Side-chain chemistry at an antibody interface with a Streptomyces helix-turn-helix protein

A surface that mixes acidic, basic and nonpolar side chains poses a chemical problem: a binder must cover the nonpolar patches while compensating the neighbouring charges for the water they lose. The site considered here, on a helix-turn-helix domain-containing protein from Streptomyces, is of this kind, and the binder is an antibody Fv. All structures and outcomes are computational predictions, evaluated at the interface, and none is measured.

Target sequence: MHDRDPQQARRAARPSPPTPAETLGRRIAALRGEARLSQEKVFLEADIPRATYQRIEMGRADVRYSQLIRIAAVLRCHVRDLLP

Starting design: VH: QVQLQQSDAELVKPGASVKISCKASGYNFTEDVLHWVKQKPEQGLEWIGYIIAFDGKTKYNEKFKGKATLTADKSSSTAYMQLNSLTSEDSAVYFCKMHLDDYWGQGTTLTVSS VL: DIVMTQSQKFMSTSLGNRVSVTCKASQNVENSLAWFQQKPGQSPKTLIYSTSTRHSGVPDRFTGSGSGTDFTLTINNVQSEDLAEYFCQQDDLSPNTFGGGTKLEIK

Predicted structure:
């Protein structure tokens, strides 16, 4: 019986530890949520293409340091607060 | 102690250019966004644009494109704003400001007079 | 451009009173609204950002409220050092634009 709800299914499969890029993306998303900003607001203000920004939050893109500075500015944090 | 120190007041003739400086100390100049703001005595504040000293990326208020040019020198921790083709409408106090924290320069008064 | 309107250019109050400075945007700016204080002869100082978040070191007698197009800075228990001009600013859309300011006088 593999009829577990989605939450139980996640507990049954132990995920690998997040990569550094995934950790960065999750931290950006968390800070964005605290600031009550949409992804669109952030990528427009940070001057980052939509698809690139979405991959950054998913941990699937190389991020330039200047892009991190711009994201941090929109989130009103220091760039070092984004880095592990 | 963080400080943004701007260059001294300027009195210039119409048609000239001027370059206003903003020197940062006690702060990591290259890891933040630096804004420039114009204030006229009888009017409010106007955002001119920003520069990121790390790579020189700028963004301008369209109203100031061609009027203002923003640059930065990482080695001296100094940002610059050049204003071209000056007219009396450019007479104002100009501020630099770091995006985070409340760090403002003291202002630079520009008077354009014939 | 988004026009920010502060309809009262001058306001007068007494020590200890509550005063409210209003700001109206020409279109929805969500919660992307900041308030600045500028005392005579000084540079501006950030009071509030994101509508209601006080900047570090700002006394809690300063509060911000509103959303969308209508915003208010409330100063409770007005002190003599609150003599200043107050500006709103939207940073929802470029170019970031400021209100014309409201000068608070304390009699």
């Amino acid at each position: 019986m593999h009829d577990r709800d989605p939450q139980q299914a996640r507990r049954a499969a132990r995920p690998s530890p997040p990569t550094p890029a995934e950790t960065l993306g999750r931290r950006i998303a968390a800070l964005r949520g605290e600031a009550r900003l949409s992804q669109e607001k952030v990528f427009l203000e940070a001057d980052i293409p939509r698809a690139t920004y979405q991959r950054i939050e998913m941990g699937r893109a190389d991020v330039r340091y200047s892009q991190l500075i711009r994201i941090a500015a929109v989130l009103r944090c220091h760039v070092r607060d984004l880095l592990p | 102690q963080v400080q943004l120190q701007q260059s001294d007041a300027e009195l210039v003739k119409p048609g000239a250019s001027v370059k206003i400086s903003c020197k940062a100390s006690g702060y990591n100049f290259t890891e933040d966004v630096l804004h420039w703001v114009k204030q006229k005595p009888e009017q409010g504040l106007e955002w001119i644009g920003y520069i990121i000293a790390f790579d020189g990326k700028t963004k301008y208020n369209e109203k100031f494109k061609g009027k203002a040019t923003l640059t930065a020198d990482k080695s001296s921790s100094t940002a610059y704003m050049q204003l071209n083709s000056l007219t009396s409408e450019d007479s104002a106090v100009y501020f630099c400001k770091m995006h985070l924290d409340d760090y403002w320069g003291q202002g630079t008064t520009l008077t354009v007079s014939s | 451009d988004i026009v920010m309107t502060q309809s009262q250019k001058f306001m007068s109050t007494s020590l200890g009173n509550r005063v409210s400075v209003t700001c109206k945007a020409s279109q929805n700016v969500e919660n992307s609204l900041a308030w600045f204080q500028q005392k005579p002869g000084q540079s501006p100082k950030t009071l509030i950002y994101s509508t209601s978040t006080r900047h570090s070191g700002v006394p809690d007698r300063f509060t911000g409220s509103g959303s969308g197009t209508d915003f208010t800075l409330t100063i409770n228990n007005v002190q003599s050092e609150d003599l200043a001009e107050y500006f709103c600013q939207q940073d929802d859309l470029s170019p970031n634009t400021f209100g014309g300011g409201t000068k608070l006088e304390i009699k």

Binder residues carry H: or L: for the heavy or light chain, and target residues have no prefix. Numbering is sequential along each chain and follows no antibody scheme. Each mutant is made from, and compared with, the working design, meaning the best so far.

The first mutation, L:Y49E, replaces a framework tyrosine that lies against R76. Carrying it, the binder is predicted to be about as strong as the starting design, which is retained. The glutamate keeps the contact and adds a salt bridge to R76, whose benefit may be cancelled by the cost of desolvating the charges.

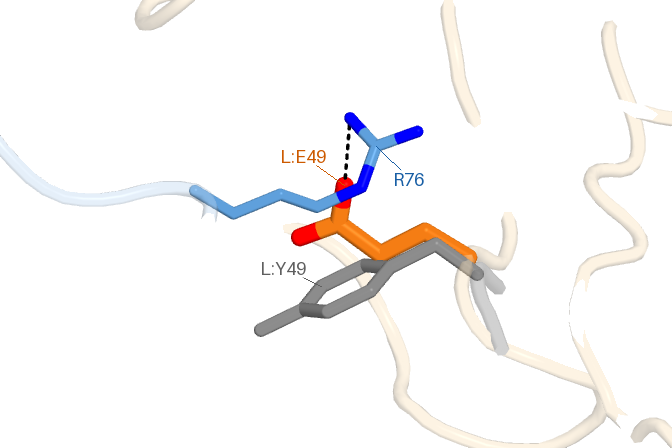
L:Y49E beside R76, with the old side chain in gray, the new one in orange and target residues in blue. Here and below, any dashes link polar atoms that lie close in one sampled model; the text goes by what most predictions agree on, which may be fewer bonds.

H:K59G removes a CDR-H2 lysine that only grazes L44. Against the target, this makes for a worse binder in the model, and it is discarded. No reliable pose emerges. So marginal a contact does not explain the loss, although glycine may loosen the local backbone.

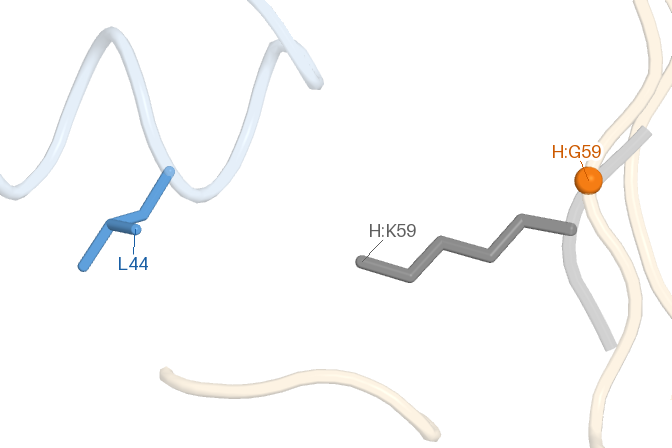
H:K59G shown with L44.

H:I52N and H:D55N together alter an isoleucine resting on I69 and R70 and an aspartate hydrogen-bonded to S66. Following these mutations, the target is expected to be bound far worse, and neither is kept. The binder cannot be placed with confidence. Lost nonpolar packing is a plausible cause, but the two effects cannot be separated.

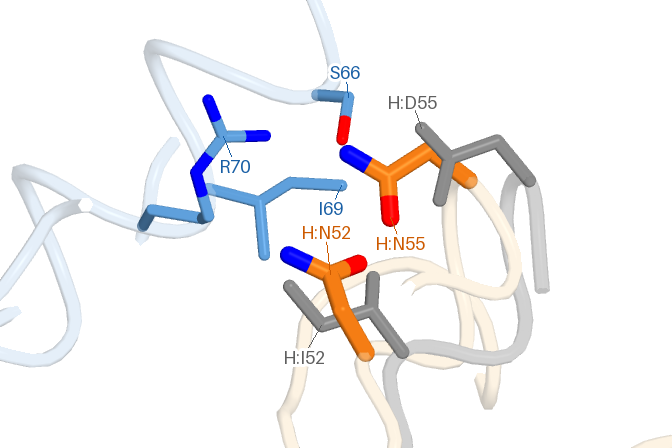
H:I52N and H:D55N laid onto the earlier design's pose, with S66, I69 and R70.

In CDR-H3, H:L100P replaces a leucine that sits against the target loop of R76, C77 and H78. With proline, the modelled binder appears to bind more tightly, and it becomes the working design. Proline preserves the packing, its backbone hydrogen-bonds to R76, and the adjacent H:H99 now also meets R76. The ring probably holds CDR-H3 in a shape suited to this loop.

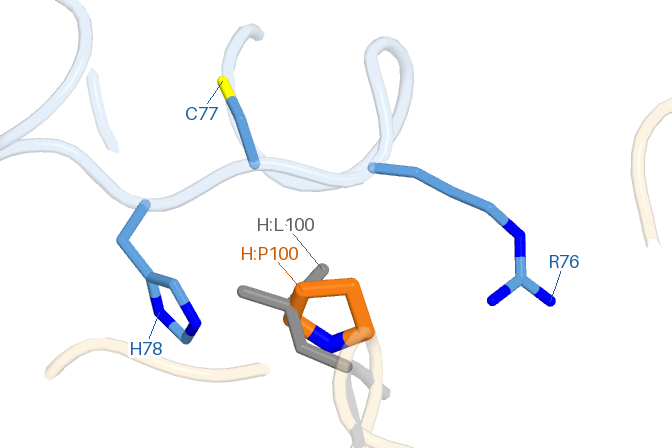
H:L100P beside R76, C77 and H78.

H:I52F puts an aromatic ring in place of the isoleucine that contacts I69 and R70. Carrying it, the binder is predicted to be much weaker, so isoleucine stays. There is no dependable pose to inspect, but the ring may be too bulky for the space against this helix.

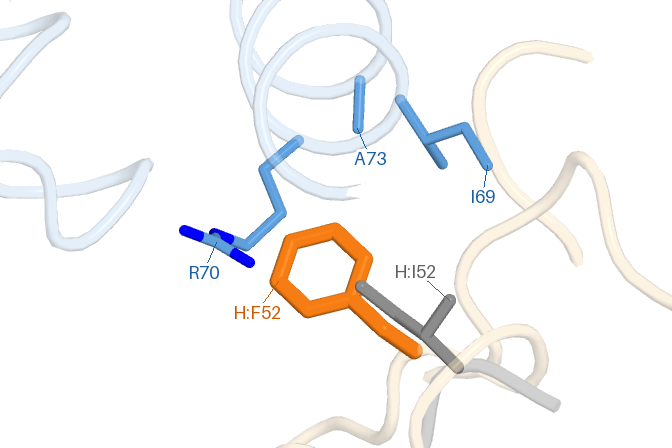
H:I52F with I69, R70 and A73.

The next mutant combines H:Y27N, at a tyrosine that brushes H78, with H:P100N, at the proline against R76, C77 and H78. The pair makes for a worse predicted binder and is dropped. H:N27 has no stable target contact, and H:N100 trades the proline's interactions for a hydrogen bond to the C77 backbone. That bond may not repay the lost packing, though either mutation could contribute.

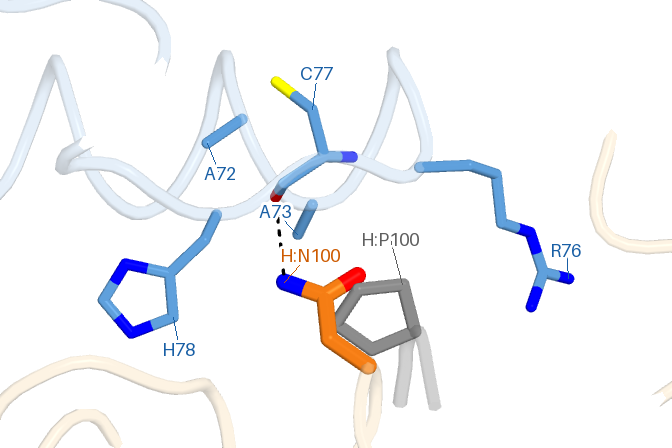
H:P100N with A72, A73, R76, C77 and H78.

H:P100T changes the same loop-facing proline on its own. Following this mutation, the target is expected to be bound far worse, and proline is retained. No trustworthy pose is found. Since leucine is also accommodated here, the position seems to prefer a nonpolar side chain to a small polar one.

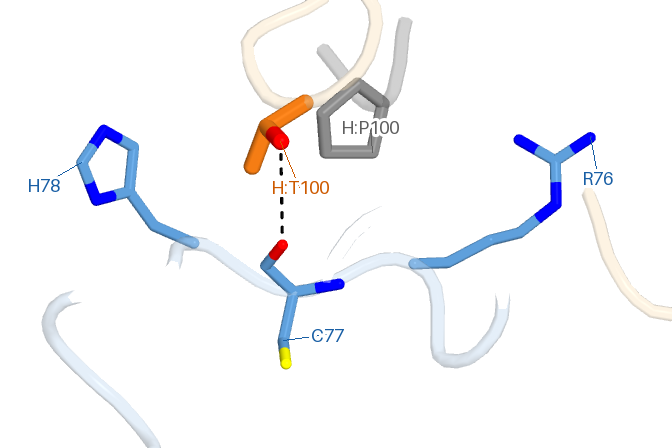
H:P100T beside R76, C77 and H78.

H:F54Y adds a hydroxyl to the CDR-H2 ring that covers Y65, S66 and I69. With tyrosine, binding appears tighter in the model, and the mutation is carried forward. The ring covers the same residues, while H:K59 gains a salt bridge to D47. The hydroxyl has no evident partner, so the benefit may come indirectly from how the loop settles.

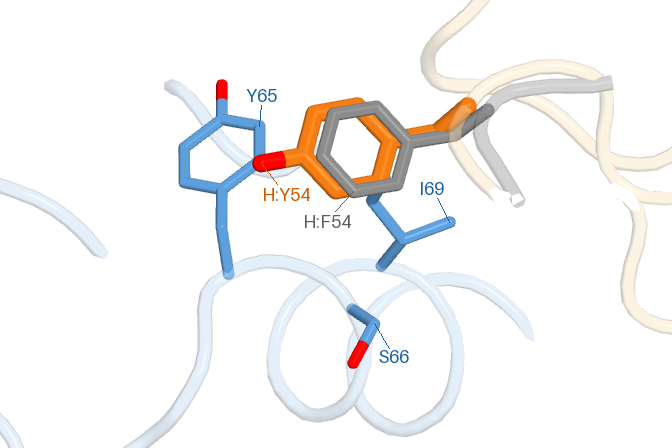
H:F54Y against Y65, S66 and I69.

In CDR-L3, L:D91E and L:D92F replace aspartates whose backbones hydrogen-bond to K41, the second also forming a salt bridge with it. Carrying both, the binder is predicted to be stronger and becomes the working design. L:E91 keeps its backbone bond and forms a salt bridge with R76, L:F92 lies against K41, and L:E30 gains hydrogen bonds to S38. Glutamate's longer reach and the added nonpolar surface may both help, but neither is tested alone.

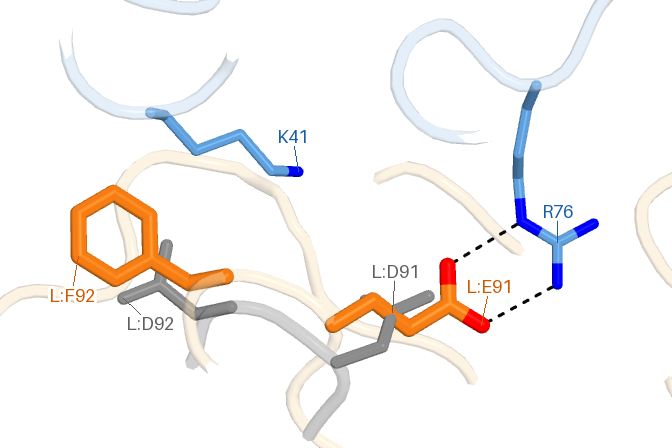
L:D91E and L:D92F with K41 and R76.

H:P100N is next paired with H:D101Y, changing the proline on the target loop and an aspartate hydrogen-bonded to H78. Against the target, these make for a far worse computed binder and are set aside. The tyrosine both bonds to and rests on H78, while the asparagine again bonds to the C77 backbone without the proline's packing. This fits a nonpolar preference at H:100, although the tyrosine may share responsibility.

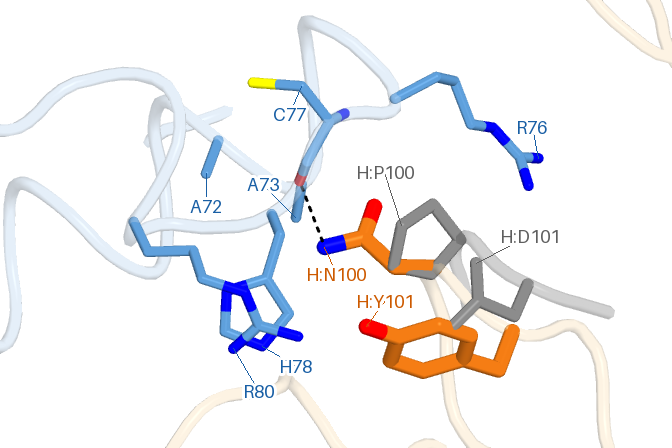
H:P100N and H:D101Y with A72, A73, R76, C77, H78 and R80.

H:E31V and L:F92R replace a glutamate that touches and hydrogen-bonds to Y65 and the phenylalanine beside K41. Following both, the target is predicted to be bound far less well, and the working design stands. Valine contacts Y65 and I69 without the hydrogen bond, arginine stays against K41, and L:E30 loses its bonds to S38. Lost hydrogen bonds and a positive charge next to K41 are both possible causes.

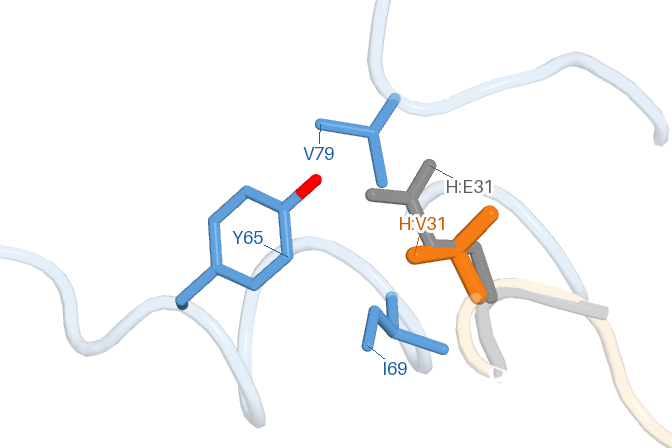
H:E31V with Y65, I69 and V79.

H:Y54S exchanges the ring over Y65, S66 and I69 for a small hydroxyl side chain. With serine, the modelled binder appears to bind much less tightly, so tyrosine remains. Serine scarcely reaches these residues, which suggests that the aromatic surface shared by phenylalanine and tyrosine is what this helix requires.

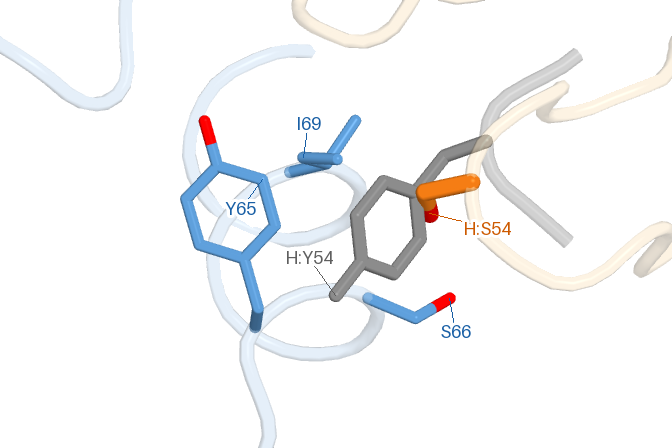
H:Y54S with Y65, S66 and I69.

H:H99R replaces a histidine that hydrogen-bonds to the A73 backbone and nestles against A73 and R76. Carrying arginine, the binder is predicted to be weaker, and the mutation is not kept. The histidine's contacts disappear and the new positive charge lies near R76, probably adding repulsion to a poorer fit.

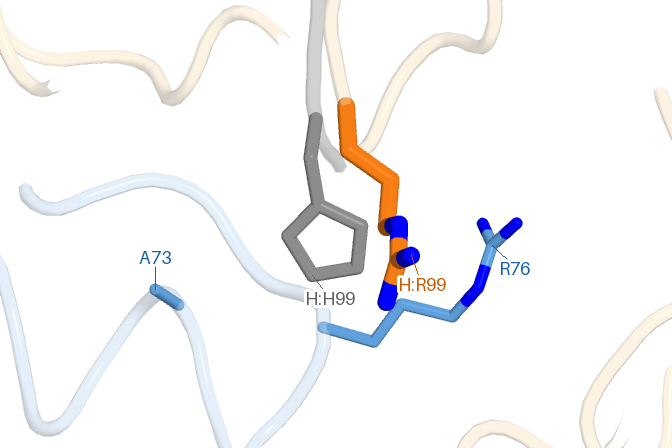
H:H99R beside A73 and R76.

L:L93P alters a CDR-L3 leucine in only glancing contact with E45. This makes for a better binder in the prediction and joins the working design. Proline itself only skims K41 and E45, but its surroundings rearrange. The L:V29 backbone bonds to K41 and L:E30 settles against S38 and K41, while K41 loses hydrogen bonds from L:S32 and L:E91 and its packing with L:F92. The gain therefore seems to arise through loop conformation.

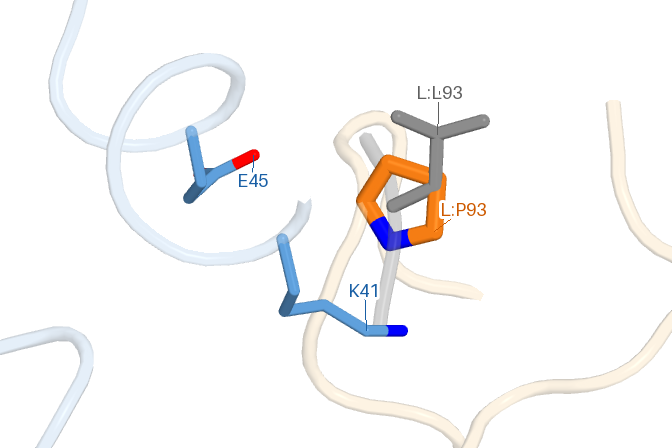
L:L93P with K41 and E45.

H:H99G removes the histidine side chain from A73 and R76 altogether. Following this mutation, the target is expected to be bound far worse, and histidine stays. Glycine makes no lasting contact, the pose shifts, and H:K59 loses its links to E45 and D47. Taken with the arginine result, this suggests that histidine's particular fit helps to position the binder.

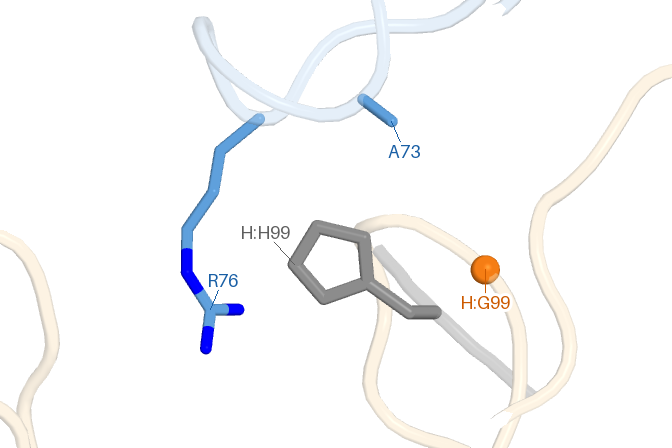
H:H99G with A73 and R76.

In CDR-L1, L:N31G replaces an asparagine that lies against R36 and hydrogen-bonds to it and to the A35 backbone. With glycine, predicted binding is about as tight as before, and the working design is unchanged. A bond between the glycine and R36 backbones, along with a new bond from L:S52 to R36, may make up for the missing side chain.

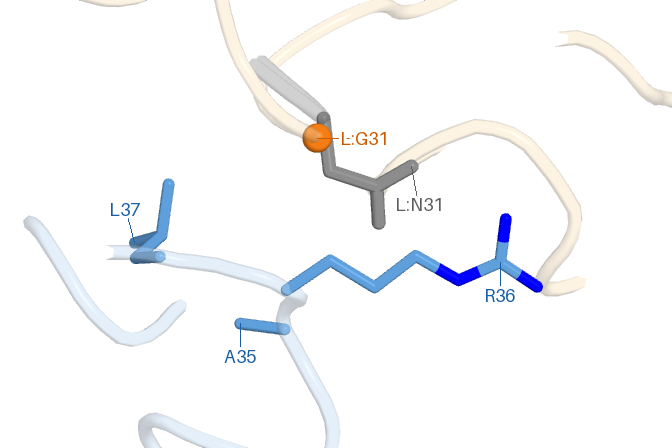
L:N31G beside A35, R36 and L37.

H:Y50K and H:D101N change a tyrosine at the fringe of E45 and D47 and the aspartate bonded to H78. Carrying both, the binder is computed to be about as strong as the working design, and neither is adopted. The lysine forms a salt bridge with E45, but H:K59 loses its bridge to D47 and H:N101 has no steady partner. The gains and losses plausibly offset one another.

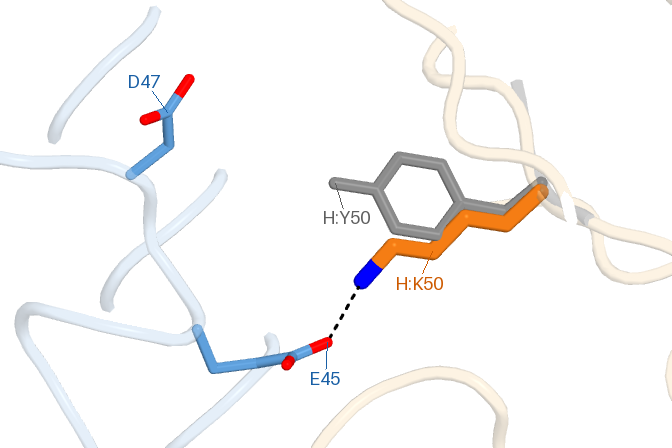
H:Y50K with E45 and D47.

The best design overall carries H:F54Y, H:L100P, L:D91E, L:D92F and L:L93P. It is predicted to bind far better than the starting design, and its interface is modelled with confidence.

Final design: VH: QVQLQQSDAELVKPGASVKISCKASGYNFTEDVLHWVKQKPEQGLEWIGYIIAYDGKTKYNEKFKGKATLTADKSSSTAYMQLNSLTSEDSAVYFCKMHPDDYWGQGTTLTVSS VL: DIVMTQSQKFMSTSLGNRVSVTCKASQNVENSLAWFQQKPGQSPKTLIYSTSTRHSGVPDRFTGSGSGTDFTLTINNVQSEDLAEYFCQQEFPSPNTFGGGTKLEIK

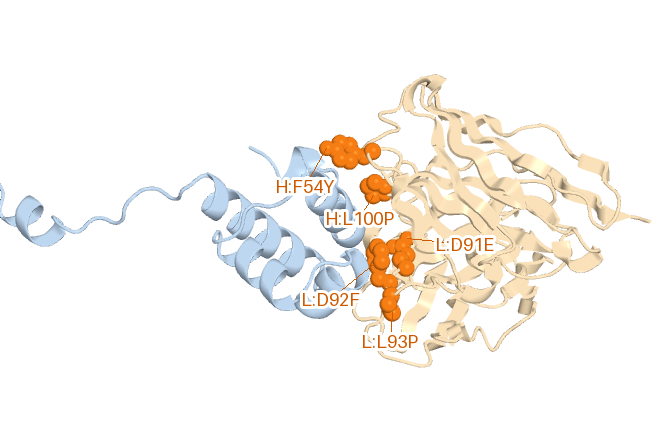
The final complex, with the target in pale blue, the binder in pale orange and side chains that differ from the start as orange spheres.

The predictions favour a heavy chain fitted closely to the target from Y65 to H78. The helix is best met by an aromatic ring at H:54, preferably tyrosine, by isoleucine at H:52 and by histidine at H:99, while the following loop suits a nonpolar residue at H:100, preferably proline. Around this core they favour lysine at H:59, facing E45 and D47, and proline at L:93. Glutamate at L:91, reaching R76, and phenylalanine at L:92, finally resting on E45 and V74, are supported only as a pair.

The same predictions argue against a bulky ring at H:52, a small residue at H:54, glycine at H:59 or H:99, arginine at H:99 and small polar side chains at H:100. An added salt bridge does not by itself ensure better predicted binding, so charge pairing is best pursued where it leaves the close packing and loop shapes intact.